# Mutating a nanobody against acylphosphatase

The target was acylphosphatase: MNDIRVHLIVSGRVQGVFFRHNTMKKAVELGLKGWVMNLPDGNVEAVFEGIPQRVHEMIRWCHMGPTFADVKNVQEEWEEPTGEFSSFDLRYK

The starting binder was a 122-residue nanobody: EVQLVESGGRLVRTGGSLRLSCAASGFISSLKSMGWFRQAPGKEREVVAAIFFIGDITWHADSVKGRFTISRDNAKNTVYLQMNSLKPEDTAVYYCAAGNKGYLGPNSVDYWGQGTQVTVSS

All structures and binding outcomes described here were computed, not measured. Residues are numbered sequentially along each chain, without an antibody numbering scheme.

The site combined a helical surface of the target (P52, Q53, H56, I59, R60 and H63) with its strand residues I4, E76 and W78. The nanobody met it with all three binding loops, CDR1, CDR2 and CDR3. Each variant was built from the best design so far and compared with it, and every mutation was in the binder.

## Variant 1: I54→V/I57→S/K101→I

In CDR2, I54 lay against target I4 and W78 and made a backbone hydrogen bond to H56, while I57 rested on target P52, Q53 and H56. In CDR3, K101 touched target E76 and hydrogen-bonded to N73 and the backbone of V74. According to the prediction, these mutations made the binder far worse at holding the target.

No reliable bound structure emerged. Trimming two hydrophobic side chains while removing lysine's hydrogen-bonding group may have cost too much at once, but no single mutation could be blamed.

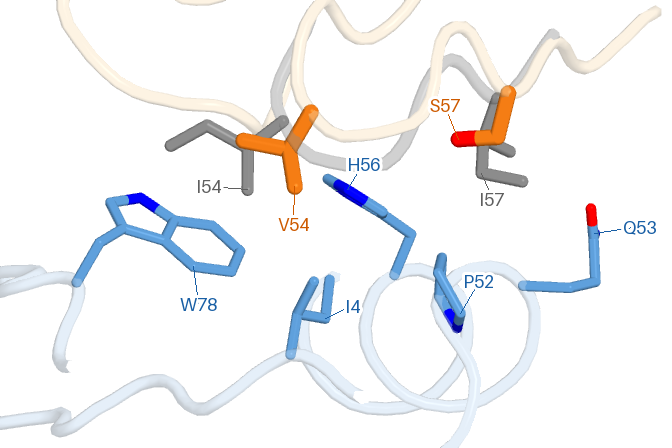
I57→S and I54→V overlaid on the earlier pose, with old side chains gray, new ones orange and target I4, P52, Q53, H56 and W78 blue. Throughout, dashed lines are the polar contacts of just the one model drawn; the discussion ignores those that don't recur across predictions.

## Variant 2: K32→D/I54→W/I57→N

K32 in CDR1 shared target W78 with I54, and I57 covered the target helix. With these three replaced, predicted binding came out far weaker than for the starting design.

The binder could not be placed with confidence. Aspartate lacks the long carbon chain that lysine can lay against an aromatic ring, tryptophan may have been too bulky, and asparagine put a polar group into a packing position.

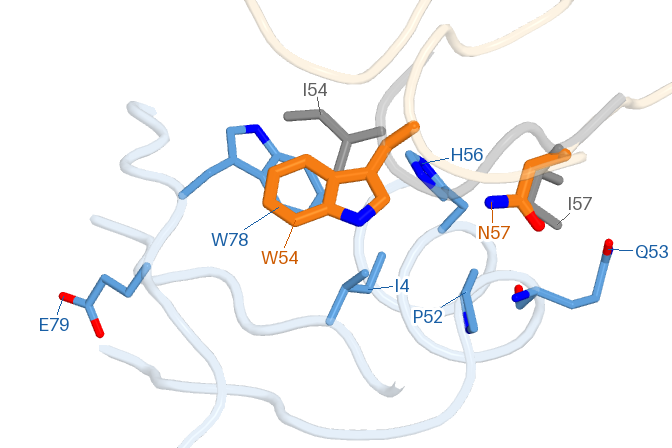
I54→W and I57→N overlaid on the earlier pose, near target I4, P52, Q53, H56 and W78.

## Variant 3: G102→Y/Y103→Q

In CDR3, the backbone of G102 hydrogen-bonded to target H56 and E76, and Y103 leaned on target R60 and H63. Once both were mutated, the binder was predicted to bind far more loosely.

There was no dependable pose to inspect. Glycine lets a backbone approach a surface closely, so tyrosine may have held the loop away, while glutamine gave up the neighboring aromatic face.

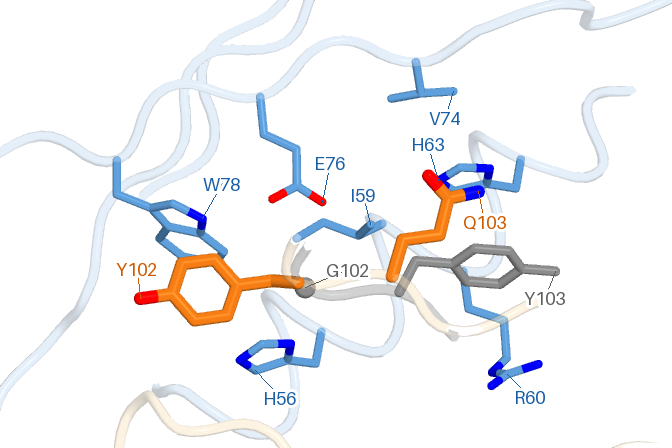
G102→Y and Y103→Q superimposed on the earlier pose, with target H56, R60, H63 and E76.

## Variant 4: G102→D/Y103→T

The same pair changed again, with aspartate replacing the glycine beside target H56 and E76, and threonine the tyrosine on R60 and H63. Against the target, this variant performed far worse in the prediction than the starting design.

Its binding position was again uncertain. Aspartate could have been repelled by the like charge of target E76, and threonine offers much less packing surface than tyrosine.

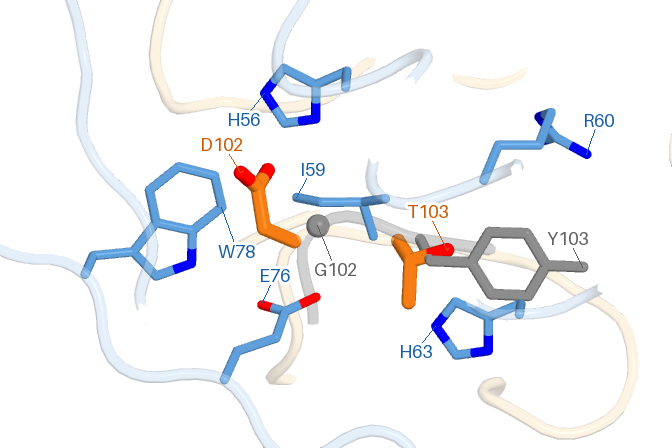
G102→D and Y103→T superimposed on the earlier pose, with target H56, R60, H63 and E76.

## Variant 5: F52→T/Y103→Q

F52 in CDR2 sat against target H56, and Y103 met R60 and H63 farther along the helix. In terms of modelled binding, replacing them made the binder far inferior to the starting design.

No convincing complex formed. Both mutations exchanged an aromatic ring for a smaller polar group, plausibly loosening the hold of both loops on the helix.

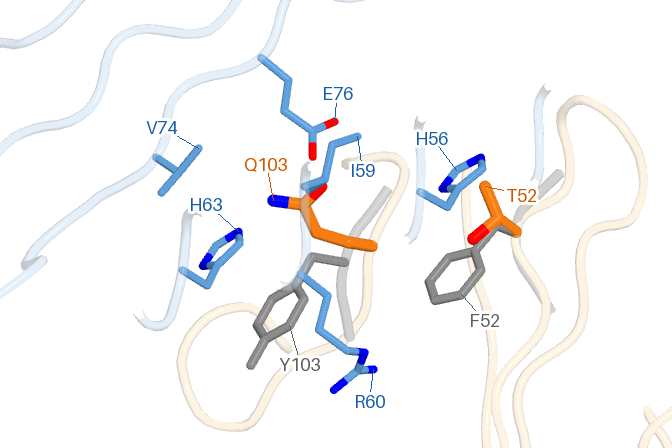
F52→T and Y103→Q overlaid on the earlier pose, near target H56, I59, R60 and H63.

## Variant 6: I57→L

I57, which touched target P52, Q53 and H56, became its isomer leucine. With this mutation, the binder ranked below the starting design in predicted binding.

L57 still reached target Q53 and H56 but lost P52. Isoleucine branches at the beta carbon, next to the backbone, and leucine one carbon farther out. Since they are similarly hydrophobic, shape probably made the difference.

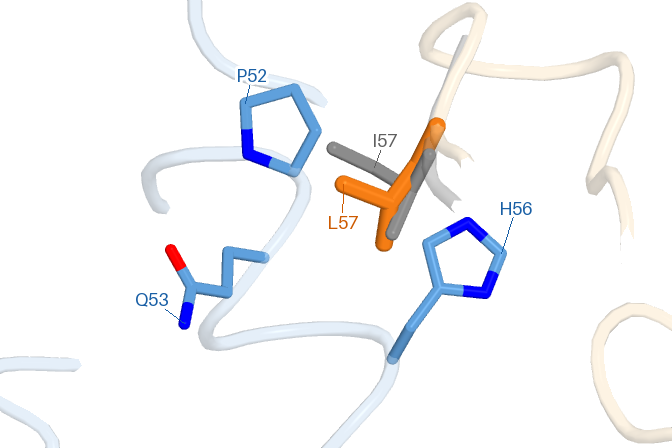
I57→L beside target P52, Q53 and H56.

## Variant 7: Y103→T

This time the tyrosine on target R60 and H63 was changed alone. According to the prediction, Y103→T made the binder worse at holding the target.

T103 kept target H63 and picked up I59, but no longer touched R60. A broad ring probably spans these helical side chains better than threonine can. The milder loss than in variant 4 suggested that G102→D had done additional harm there.

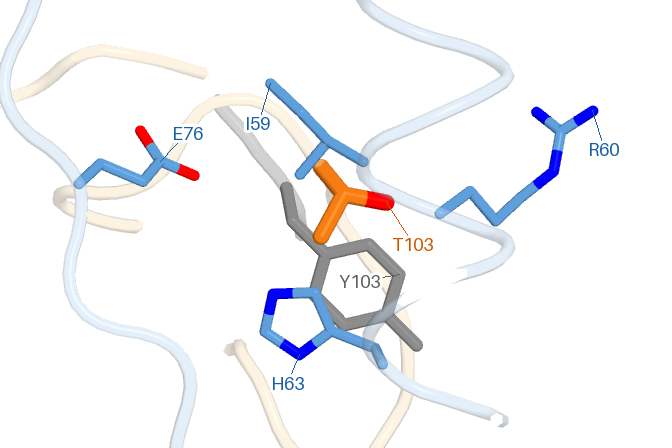
Y103→T with target I59, R60, H63 and E76.

## Variant 8: K101→R/S108→N

K101 hydrogen-bonded to target N73 and the V74 backbone and lay against E76, whereas S108, also in CDR3, had no consistent target contact. With the two mutations, predicted binding came out stronger than for the starting design, and this became the best design so far.

R101 kept all of lysine's contacts, and N108 just brushed target H63. Arginine's broader hydrogen-bonding group may have served the same partners better, but the two contributions could not be separated.

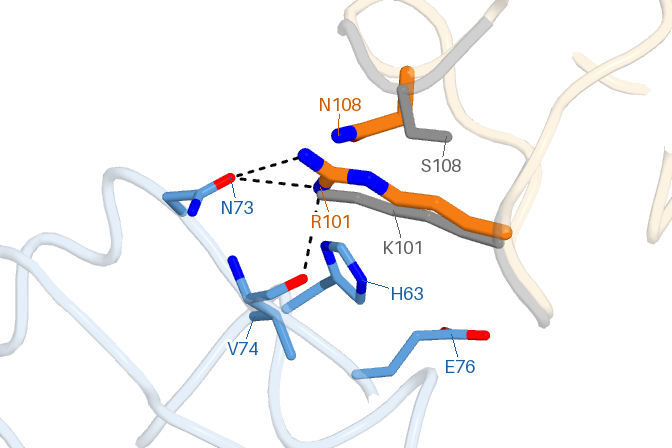
K101→R and S108→N with target H63, N73, V74 and E76.

## Variant 9: I57→H/Y103→T

I57 covered target P52, Q53 and H56 at one end of the helix, and Y103 met R60 and H63 at the other. Once these were replaced, the binder was expected to bind far more loosely than the best design so far.

No trustworthy pose was found. Y103→T alone had retained one in the starting design, hinting that histidine's polar ring fitted position 57 poorly.

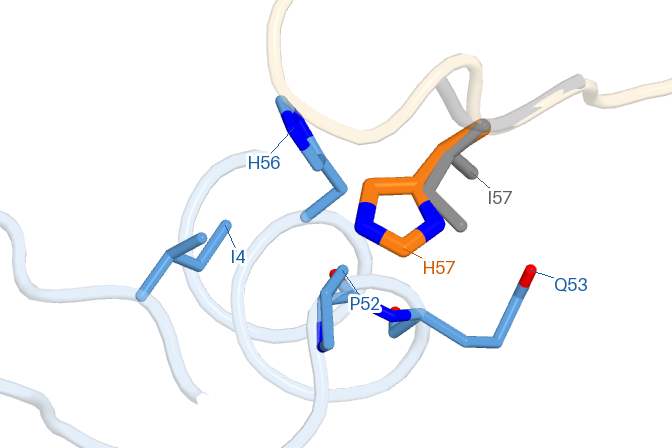
I57→H overlaid on the earlier pose, near target I4, P52, Q53 and H56.

## Variant 10: I54→F

I54 contacted target I4 and W78 through its side chain and H56 through its backbone. Against the target, the phenylalanine variant was predicted to perform far worse than the best design so far.

F54 kept the same partners, although binder R101 lost its packing against target E76. That hardly explained so large a drop. The bigger ring may have nudged the binder out of its close fit.

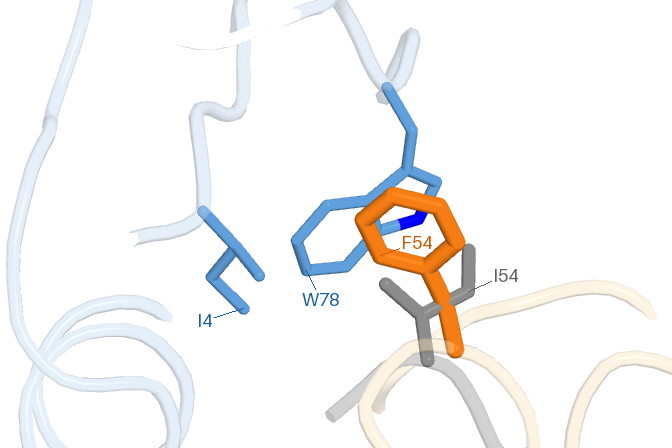
I54→F beside target I4 and W78.

## Variant 11: I57→V/R101→S/N107→R

I57 rested on target P52, Q53 and H56, and R101 engaged target N73, V74 and E76. N107 in CDR3 made no lasting contact. In terms of computed binding, these mutations made the binder superior to the best design so far, and all three were carried forward.

V57, beta-branched like isoleucine, kept the same contacts, including target P52. S101 gave up arginine's hydrogen bonds and only grazed target E76, while R107 lightly touched target V71. These contacts did not explain the gain, but the hydrogen bonds from position 101 were evidently dispensable in this combination.

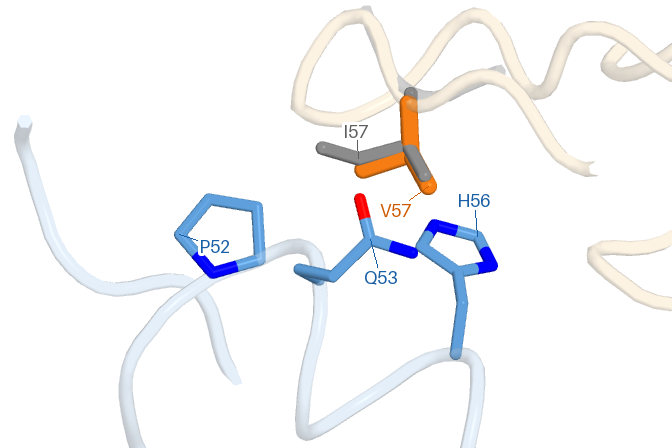
I57→V beside target P52, Q53 and H56.

## Variant 12: G102→S

G102 used its backbone to hydrogen-bond to target H56 and E76. With serine there, the binder ranked above the best design so far in predicted binding, and the mutation was kept.

S102 retained the backbone bond to target E76 and added a side-chain hydrogen bond to the same residue. The bond to target H56 disappeared, as did the contact between binder I54 and target I4. A small hydroxyl-bearing side chain apparently gained enough at E76 to outweigh those losses.

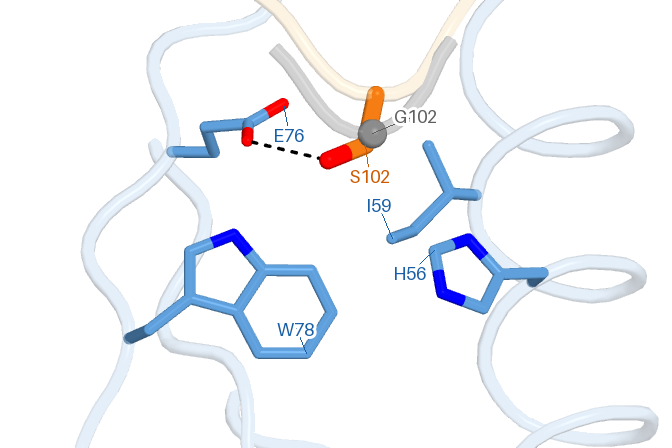
G102→S with target H56, I59, E76 and W78.

## Variant 13: I54→V

I54 now lay against target W78 and still made its backbone bond to H56. Once valine was substituted, the binder was predicted to bind about as before, so the best design so far kept isoleucine.

V54 preserved those contacts and regained target I4. The position seemed to accept either compact branched side chain, which suggested that the other mutations had mattered more in variant 1.

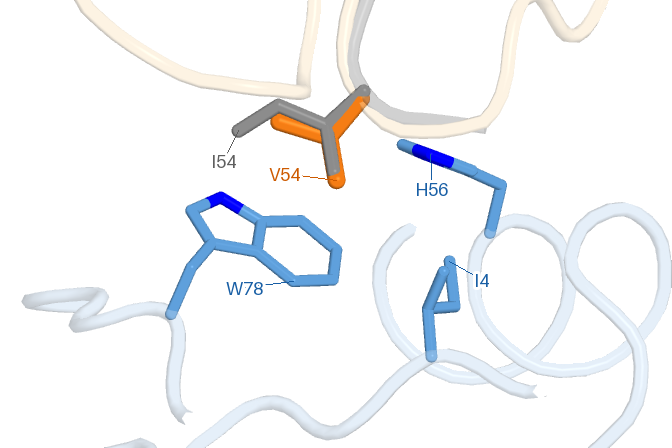
I54→V with target I4, H56 and W78.

## Variant 14: F52→L/V57→T/S101→L

F52 touched target H56, V57 covered P52, Q53 and H56, and S101 only skimmed E76. Against the target, this variant performed worse in the prediction than the best design so far.

L52 stayed on target H56, while T57 gained a hydrogen bond to H56 but lost P52. Binder L101, I54 and S102 gained packing against target E76, I4 and W78, respectively. Added contacts were thus no guarantee of improvement. Losing P52, as in variant 6, or the ring at position 52 may have outweighed them.

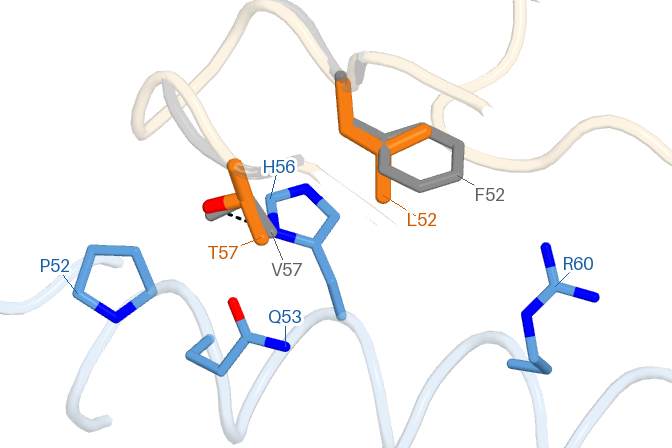
V57→T and F52→L with target P52, Q53, H56 and R60.

## Variant 15: F52→L/Y103→L

Leucine replaced both F52, on target H56, and Y103, on target R60 and H63. In terms of predicted binding, this made the binder far inferior to the best design so far.

Both leucines kept those partners and binder I54 regained target I4, but W59 in CDR2 lost its contact with target R60. Flat rings probably lie against histidine and arginine better than leucine does, so hydrophobicity alone seemed insufficient.

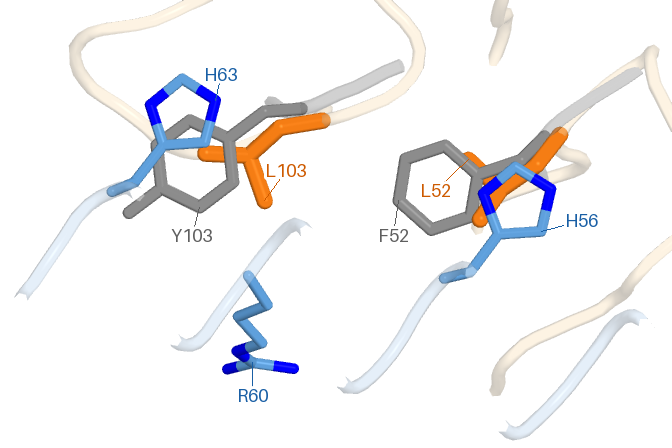
F52→L and Y103→L with target H56, R60 and H63.

## Variant 16: K32→V/G55→Q/Y103→Q

K32 lay against target W78, G55 in CDR2 made glancing contact with I4 and P52, and Y103 leaned on R60 and H63. With these mutations, the binder ranked far below the best design so far in computed binding.

The model gave no reliable placement. Shortening K32, crowding the space beside G55 and removing the Y103 ring could each have contributed.

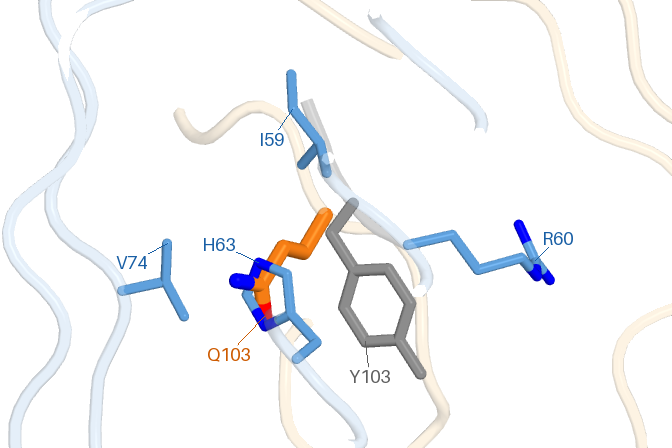
Y103→Q overlaid on the earlier pose, near target I59, R60, H63 and V74.

## Variant 17: F52→N/S102→I

F52 rested on target H56, and S102 hydrogen-bonded to target E76. According to the prediction, the two mutations made the binder far worse at holding the target, and neither was kept.

No pose could be assigned with confidence. Asparagine removed the aromatic surface, while isoleucine lacked serine's hydroxyl and may have been too large for position 102.

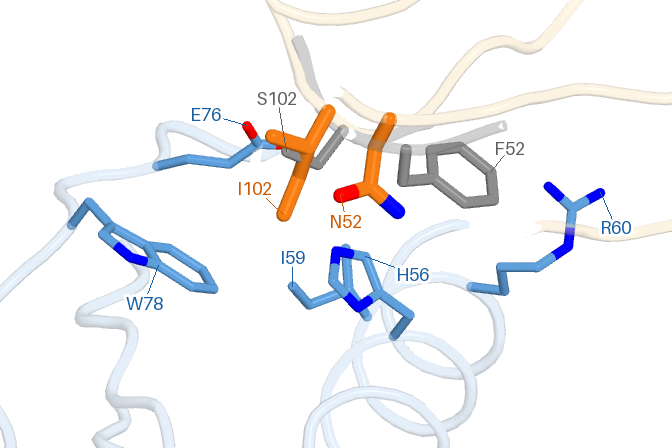
F52→N and S102→I superimposed on the earlier pose, with target H56, I59, R60, E76 and W78.

## The final design and what the target favors

The best design overall was variant 12: EVQLVESGGRLVRTGGSLRLSCAASGFISSLKSMGWFRQAPGKEREVVAAIFFIGDVTWHADSVKGRFTISRDNAKNTVYLQMNSLKPEDTAVYYCAAGNSSYLGPRNVDYWGQGTQVTVSS

It carried I57→V/K101→S/G102→S/N107→R/S108→N. Its predicted binding was far better than that of the starting design, and its interface was modelled with confidence.

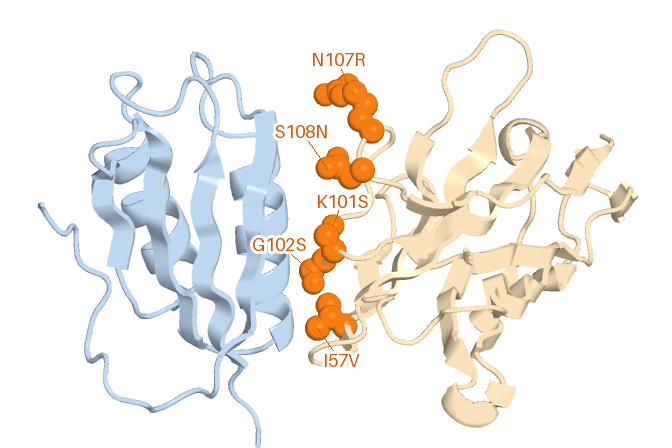
The whole final complex, with the target pale blue, the binder pale orange and side chains that differ from the start as orange spheres.

Along the target helix, the predictions favored aromatic binder residues: F52 on H56, and Y103 on R60 and H63, although F52 was never changed alone. Binder W59 also contacted R60 and was never mutated. At position 57 they favored a beta-branched hydrophobic residue, valine or isoleucine, that reached target P52.

On the strands, they favored isoleucine or valine at binder position 54, alongside K32 on target W78, and serine at 102 to hydrogen-bond with target E76. Position 101 accommodated lysine, arginine or serine, while R107 and N108 were peripheral and their own effects unknown.

The predictions argued against large rings at 54, leucine at 57 and loss of the ring at 103. On the weaker evidence of combined mutations, they also disfavored polar residues at 57, bulky or acidic ones at 102, and replacing F52 or K32.